Scientist: Which two sequences do we start from?

Colleague: The target is a DUF669 domain-containing protein from Bacillota, possibly one domain of a longer chain.
Target: MANIWEKWDKNIDTAGLKDDVKKAAENKQEFKDVPKGKYEVKITKLELKASKKADEPMLACWMKIIAGEYKGQYVFYYQMLTTGFGIHVANDFLRSLESGVEIDFDNFKQYNDMLMDVAEAIETEKLEYVLDYGENDKGYKTYKIEDVFSDS
The binder is a designed miniprotein of four helices.
Starting binder: SELSLAQRILIRTILESIAEDADEEKKEEYLENLQRFFKEVPFEEDFLKNLLSEYQKGGLDGEDIYELIFEQYKEKKKELQ

The two are predicted to dock like this:
């Protein structure tokens, strides 16, 4: 029986696609970053996940821009939870969300349950945020919640 | 009927992300759904290009991209009704 790759190759011009991918990489016109700046955002995902190949725990937070020129685009925040400092940074971010849930790390089962509670509280209270999406002196992206408001 | 370059790259990216471990029925479902999503609603090219940029930087995997496209499809579909 034909596998999905054979069906995909039949349905899509793969020779043309191969050339298009190469041209995109050389020209970079098919990539667009959200620039650094301040954005009104809504959190649409907040979860504990493992990186696929490294199997290491990380916080994943998806922030959808809800106003302005970049409305509908996302800022994605991932924080590795493999060190005490990384967990501290994640916890500071989570506290800034003002969900009303107490933020602590005991173990990853507890942390997952806590993140589910935070996400539920944010959805129930319809919390939205002003995000300062920046960069530190070492060139790493920074994600600072500067204001919290409810869309009521 | 014609897919944009970003749309074609995203379909390939999603299917490759699930290729080695997913069953063929799931892959077929994803392909059929993505073609339908792109046919039925207009997606902003900047949204699609942002997904490609985040994938290239290692922040998203193919399942994430599928989820984001599906959510956008649902929102756009409601706007057309």
């Amino acid at each position: 029986m034909a596998n999905i790759w054979e069906k995909w190759d039949k349905n899509i011009d793969t020779a043309g696609l191969k050339d298009d991918v190469k041209k995109a990489a050389e020209n970079k016109q098919e990539f667009k970053d959200v620039p650094k700046g301040k954005y009104e955002v809504k959190i649409t995902k907040l979860e504990l996940k493992a990186s696929k190949k490294a199997d290491e725990p990380m916080l994943a937070c998806w922030m959808k821009i809800i106003a302005g020129e970049y409305k509908g685009q996302y800022v994605f925040y991932y924080q590795m939870l493999t060190t005490g400092f990384g967990i501290h940074v994640a916890n500071d971010f989570l506290r800034s969300l003002e969900s009303g849930v107490e933020i602590d790390f005991d173990n990853f089962k507890q942390y997952n349950d806590m993140l589910m509670d935070v996400a539920e509280a944010i959805e129930t209270e319809k919390l939205e945020y002003v995000l300062d999406y920046g960069e530190n002196d070492k060139g790493y992206k920074t994600y600072k919640i500067e204001d919290v408001f409810s869309d009521s | 009927s014609e897919l944009s370059l970003a749309q074609r790259i995203l379909i390939r990216t999603i299917l490759e992300s699930i290729a080695e471990d997913a069953d063929e029925e799931k892959k077929e479902e994803y392909l059929e759904n993505l073609q339908r999503f792109f046919k039925e609603v207009p997606f902003e090219e900047d949204f699609l290009k942002n997904l490609l940029s985040e994938y290239q930087k290692g922040g998203l995997d193919g399942e994430d991209i599928y989820e984001l496209i599906f959510e956008q499809y649902k929102e756009k579909k409601k706007e057309l009704q």
Structures and outcomes here are all computed; any change in binding is a prediction, not a measurement.

Scientist: Where on the target does the binder sit?

Colleague: Across three surfaces. Binder helices 1 and 2 cover the target helix bearing I4, W5, K7 and W8, with L17 and D20 nearby. Helix 3 lies along the loop from Q29 to V34. Helix 4 and the loop before it cover strands bearing W62, Y74 and F76, ringed by the lysines K45, K49 and K64.

Scientist: Can you tell me, please, whether binding to the target gets worse or better with the R12Q, E54R, E63W, E75P variant?

Colleague: Much worse, most likely, so the start remains the running best. There, R12 on helix 1 lies against target W8, E54 on helix 3 touches F76 but sits near the like-charged D33, and E75 on helix 4 pairs with K64. E63 touches nothing. The variant has no reliable predicted pose. Proline tends to break helices and cannot replace E75's charge, which may contribute, but four edits came together.

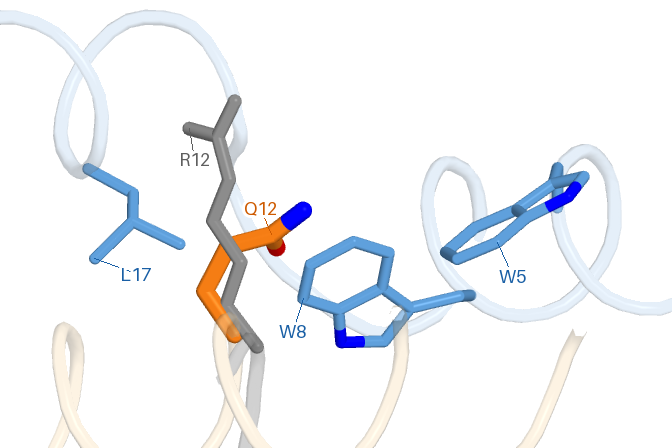
R12Q on binder helix 1, modelled on the earlier design's pose, with the old side chain gray, the new one orange and target W5, W8 and L17 blue. Each close-up shows one of several predicted models, with close polar atoms joined by dashes; a bond that most other predictions lack is treated as absent in the text.

Scientist: Does the R8K, K49E variant enhance binding of the binder to the target?

Colleague: No, binding is predicted to be about unaltered, and the running best stays. R8, on helix 1, packs against L17 and forms a salt bridge with D20; K8 only grazes both. On helix 3, E49 keeps K49's contact with F31 but loses the one with E30, and its side chain now hydrogen-bonds to the backbone of K32. The weaker grip at position 8 may offset any gain at 49.

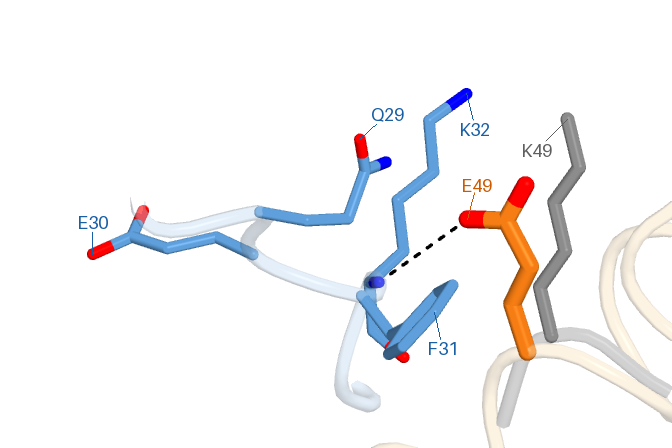
K49E on binder helix 3, with target Q29, E30, F31 and K32.

Scientist: Claim: the A6L, I9A, E28Q, L68N variant and the running best bind the target about equally. True or false?

Colleague: False; the variant is predicted to bind far worse, and is dropped. A6 and I9 on helix 1 are peripheral, near E30 and L17. E28 on helix 2 packs on I4 and pairs with K7, while L68 on helix 4 fills a patch made by W62, Y74 and F76. No dependable pose emerges for the variant. Polar asparagine probably suits that aromatic patch poorly, though the edits can't be separated.

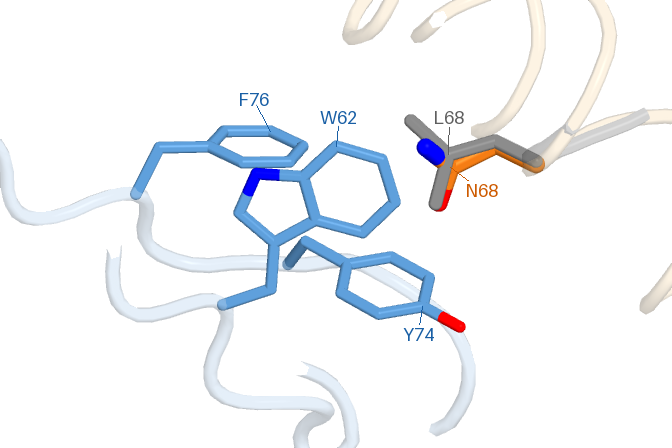
L68N on binder helix 4, modelled on the earlier design's pose, with target W62, Y74 and F76.

Scientist: Can you tell me, please, whether binding gets worse or better with the L15V, N50H, L60K, D64N variant?

Colleague: Far worse, most likely; the running best holds. L15 on helix 1 rests on W5 and W8, N50 on helix 3 hydrogen-bonds to the backbone of K32, L60 in the last loop covers W62 and F76, and D64 on helix 4 pairs with target K49. Again the predicted pose can't be trusted. Charged K60 on aromatic rings and the lost charge at 64 are plausible causes, not isolated ones.

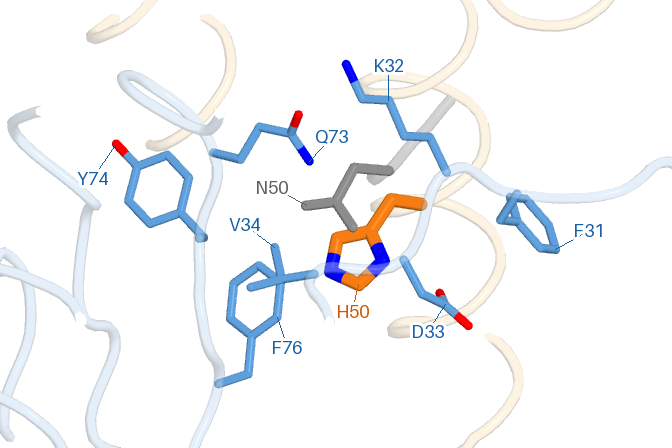
N50H on binder helix 3, with target F31, K32, D33, V34, Q73, Y74 and F76.

Scientist: Does the I14V, K49E variant enhance binding?

Colleague: Yes, it is predicted to enhance binding, and it becomes the running best. I14, on helix 1, touches no target residue before or after. E49 again keeps F31 and hydrogen-bonds to the backbone of K32, and on helix 4 Q72 gains a hydrogen bond to the backbone of G72. This time R8 is untouched, which may be why K49E fares better here, but I14V differs too.

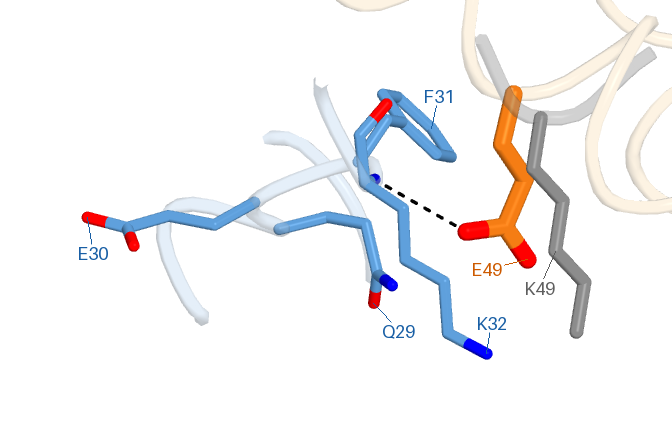
K49E on binder helix 3, with target Q29, E30, F31 and K32.

Scientist: Claim: the E28K, E49R variant and the running best bind the target about equally. True or false?

Colleague: False; the variant is expected to bind far worse, so both glutamates stay. E28's salt bridge with K7 and its contact with I4 vanish, and K28 touches nothing. R49 actually gains contact with E30, while keeping F31. The likeliest problem is a lysine placed near target K7, where like charges repel, though R49 may share the blame.

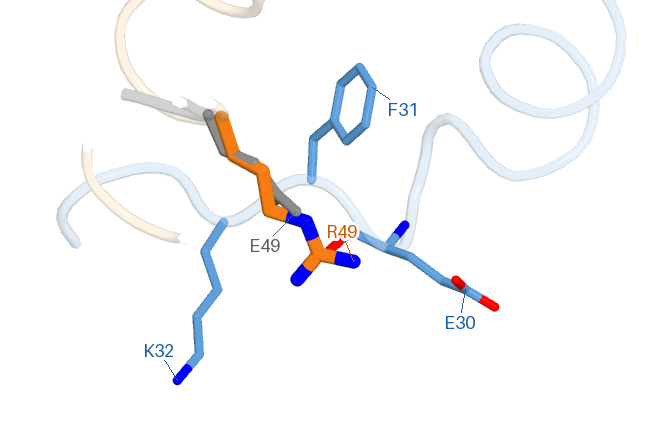
E49R on binder helix 3, with target E30, F31 and K32.

Scientist: Can you tell me, please, whether binding gets worse or better with the Q7A, D46A variant?

Colleague: Better, most likely, and this is the new running best. Position 7 on helix 1 faces no target residue either way. On helix 3, D46 only brushes K32 and Q73, and A46 only brushes Q73. K27 on helix 2 picks up I4. These small shifts don't really explain the gain.

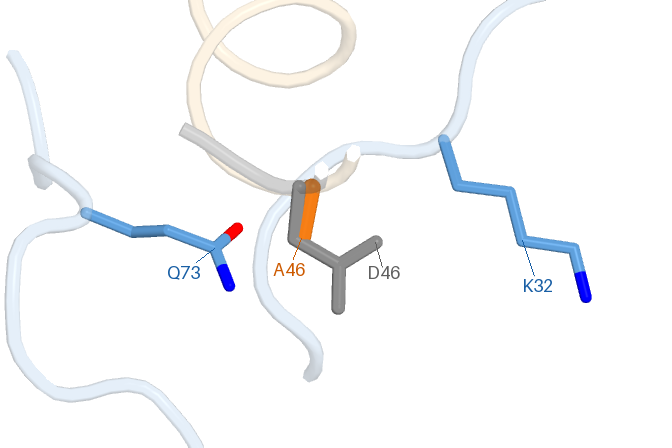
D46A on binder helix 3, with target K32 and Q73.

Scientist: Does the A19F, A46M variant enhance binding?

Colleague: No, it is predicted to reduce binding greatly, and neither edit is kept. F19, at the end of helix 1, adds I4 to A19's contact with W5, and M46 now reaches Y70 and Q73. But N50 loses Q73, and S53 loses its hydrogen bond to the backbone of F31. Perhaps the added bulk disturbs those neighbors; the contact list alone doesn't settle it.

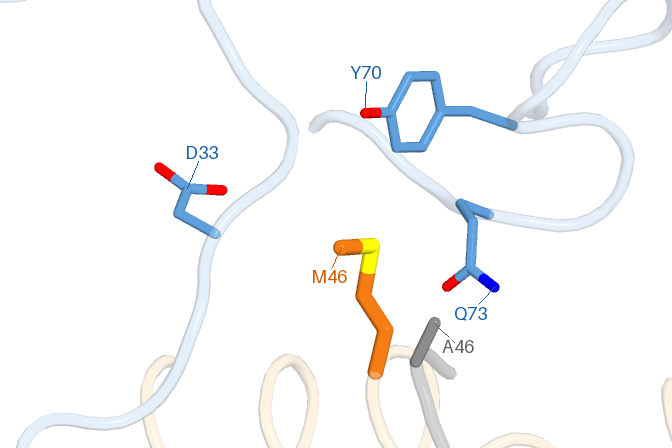
A46M on binder helix 3, with target D33, Y70 and Q73.

Scientist: Claim: the N50W, L68M variant and the running best bind the target about equally. True or false?

Colleague: False; the variant is predicted to bind far worse, and the running best stands. N50 packs on Q73, and its side chain hydrogen-bonds to the backbone of Y74. L68 sits among W62, Y74 and F76. The variant gives no trustworthy pose. Tryptophan is far larger than asparagine and may not fit, but L68M came along with it.

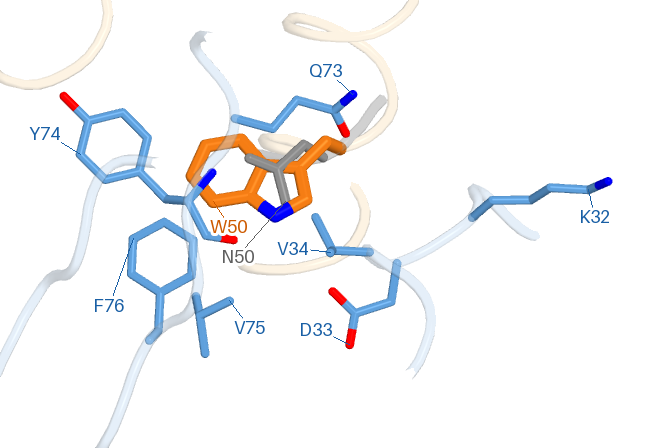
N50W on binder helix 3, modelled on the earlier design's pose, with target K32, D33, V34, Q73, Y74, V75 and F76.

Scientist: Can you tell me, please, whether binding gets worse or better with the A46D, E49K variant?

Colleague: Worse, most likely, so A46 and E49 remain. This restores the starting residues at both positions. D46 forms a salt bridge with K32, and K49 touches E30 as well as F31 and hydrogen-bonds to the backbone of Q29. The variant thus shows more contacts yet ranks lower, which the contacts don't explain.

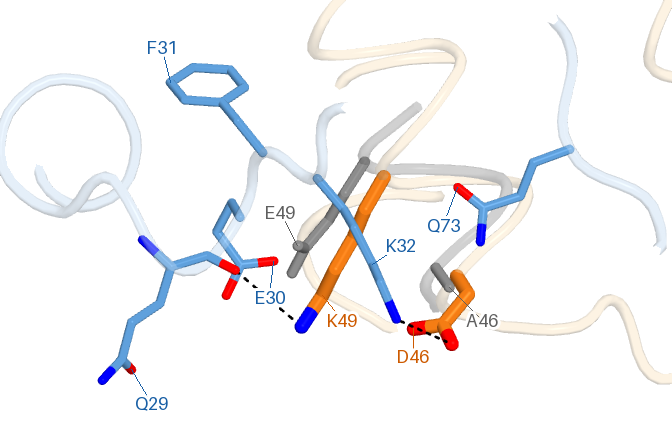
E49K and A46D on binder helix 3, with target Q29, E30, F31, K32 and Q73.

Scientist: Does the E49R, L51I, E54M, E67D variant enhance binding?

Colleague: No, it is predicted to reduce binding, and the running best is unchanged. On helix 3, R49 still meets F31, I51 grazes F76 just as L51 did, and M54 adds Y78 to F76. On helix 4, E67 had paired with K45 and packed on W62; D67 touches neither. Aspartate's shorter side chain may not reach, though three other edits changed too.

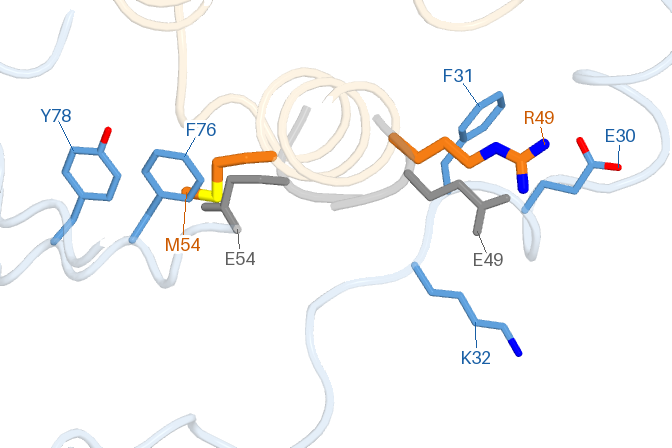
E54M and E49R on binder helix 3, with target E30, F31, K32, F76 and Y78.

Scientist: Claim: the E2P, L15V, Q35L, Q72E variant and the running best bind the target about equally. True or false?

Colleague: False; the variant is predicted to bind better, and all four edits carry forward. P2, near the start of the chain, has no contact, as before. V15 keeps W5 but gives up W8. At the end of helix 2, L35 covers W8, N11 and I12, where Q35 met only W8. On helix 4, E72 swaps a hydrogen bond for a salt bridge with K64. The greasier contact and the new charge pair probably help, but no single edit can be credited.

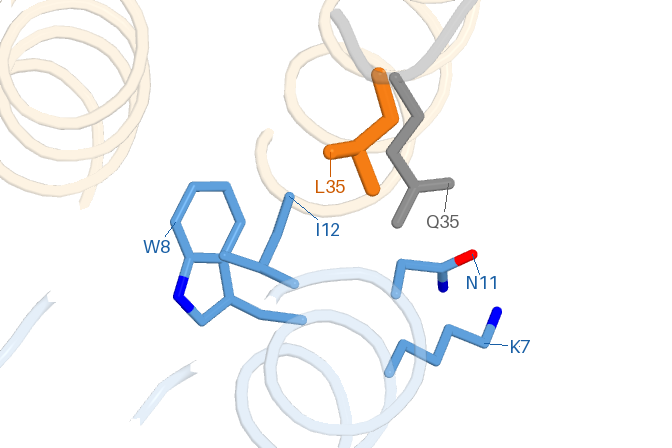
Q35L on binder helix 2, with target K7, W8, N11 and I12.

Scientist: Can you tell me, please, whether binding gets worse or better with the E24K, E28I, S53A, D64K variant?

Colleague: Worse, most likely, and none of it is kept. K24 loses a marginal touch on I4. I28 still packs on I4 but drops the salt bridge with K7. A53 keeps F31 without the hydrogen bond to its backbone. K64 pairs with target E47 and stays on W62, but gives up target K49 and sits near the like-charged K45. Lost charge pairing is the likely common thread.

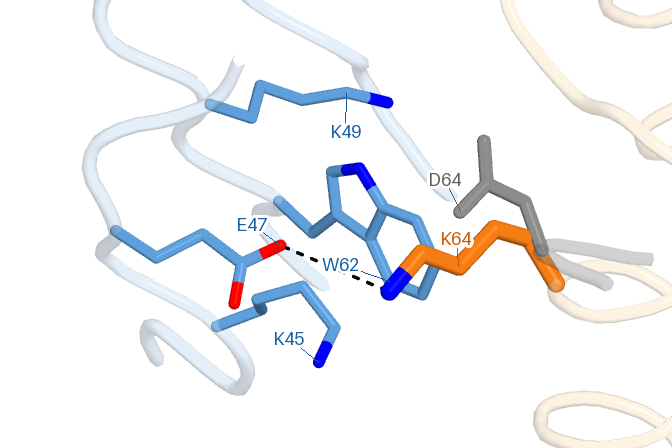
D64K on binder helix 4, with target K45, E47, K49 and W62.

Scientist: Does the V15G, L31V, L68M, E72R variant enhance binding?

Colleague: No, it is predicted to reduce binding severely, and the running best stays. G15 barely reaches W5 and W8. V31 on helix 2 still meets I4 and W8, and M68 still meets W62, Y74 and F76. R72 loses the salt bridge with K64 and lies by K71 instead. Arginine among lysines is probably unfavorable, and glycine offers no side chain to cover W5.

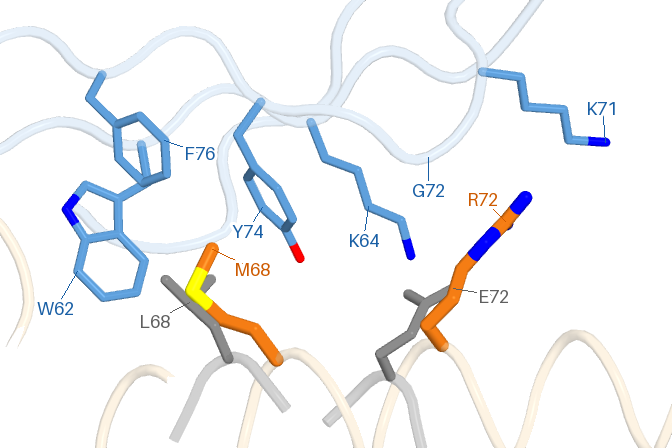
L68M and E72R on binder helix 4, with target W62, K64, K71, G72, Y74 and F76.

Scientist: Claim: the A46S, L52R, E54Q, E72I variant and the running best bind the target about equally. True or false?

Colleague: False; the variant is predicted to bind far worse, and is set aside. The whole predicted pose shifts. On helix 3, L52 had packed on F31, but R52 touches nothing; S46 loses Q73, while Q54 keeps F76. On helix 4, I72 can't pair with K64. Replacing greasy L52 with a charged residue may well hurt most, but that isn't isolated.

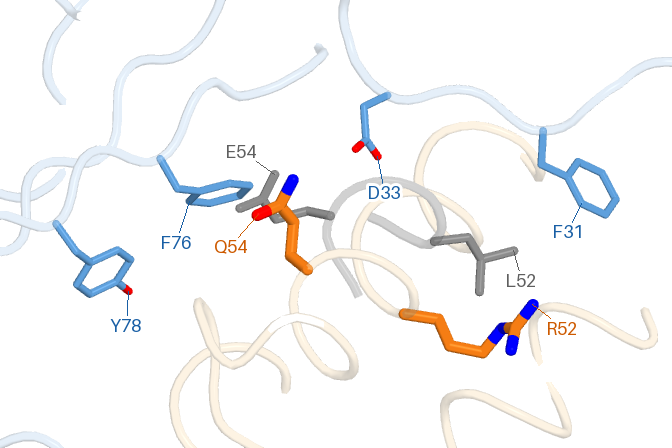
E54Q and L52R on binder helix 3, with target F31, D33, F76 and Y78.

Scientist: Can you tell me, please, whether binding gets worse or better with the A6I, L31K variant?

Colleague: Worse, most likely, so A6 and L31 stay. I6 on helix 1 gains F31, but K31 on helix 2 loses both I4 and W8. Nearby, I11 lets go of W8, and L35 of N11. A charged lysine is a poor substitute for leucine on that greasy surface, which probably outweighs the contact I6 gains.

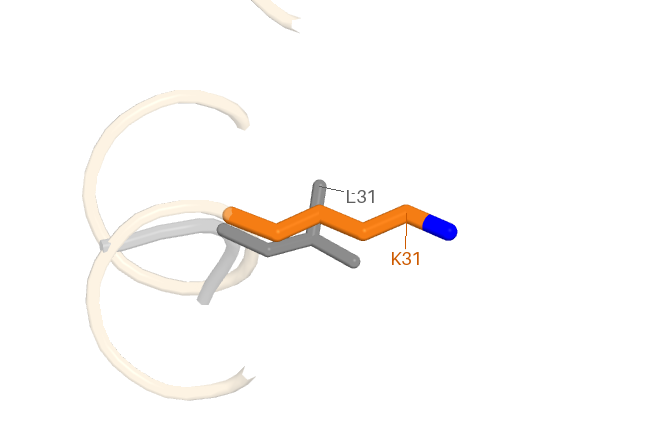
L31K on binder helix 2, with the old binder laid onto the new pose and no target residue close enough to be drawn.

Scientist: Which design is the overall best, then?

Colleague: The one that took up E2P, L15V, Q35L and Q72E, on top of I14V, K49E, Q7A and D46A. It is predicted to bind far better than the start.
Final binder: SPLSLAARILIRTVVESIAEDADEEKKEEYLENLLRFFKEVPFEEAFLENLLSEYQKGGLDGEDIYELIFEEYKEKKKELQ

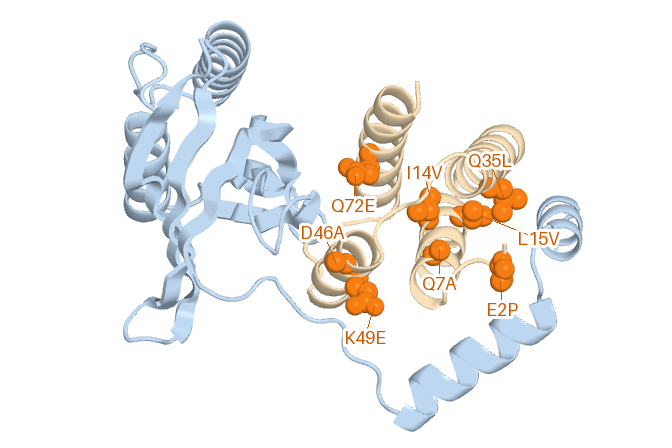
The whole final complex, target pale blue and binder pale orange, with the side chains that differ from the start as orange spheres.

Scientist: What does this target want from a binder?

Colleague: The predictions favor three things. First, greasy side chains over the target's exposed rings: L31 and L35 around W8, L52 on F31, L60 and L68 on W62 and F76. Valine suffices at 15 in the best design, whereas glycine appears only in a much weaker variant.

Second, acids facing the lysines: E28 and E32 toward K7, D64 toward target K49, E67 toward K45, E72 and E75 toward K64. R8 and K57 do the reverse, meeting D20 and D33.

Third, a modest, well-fitted helix 3: alanine at 46, glutamate at 49, and N50 and S53 hydrogen-bonding to the target's backbone.

Scientist: And what should be avoided?

Colleague: Lysine or arginine facing the target's lysines, polar or charged residues where leucine covers the rings, and bulk at 46 or 50. Even methionine at 68 appears only in far weaker variants. Most of these edits came in groups, so treat each position as a strong hint rather than a proven cause. And don't just count contacts: several variants gained some and were still predicted to bind worse.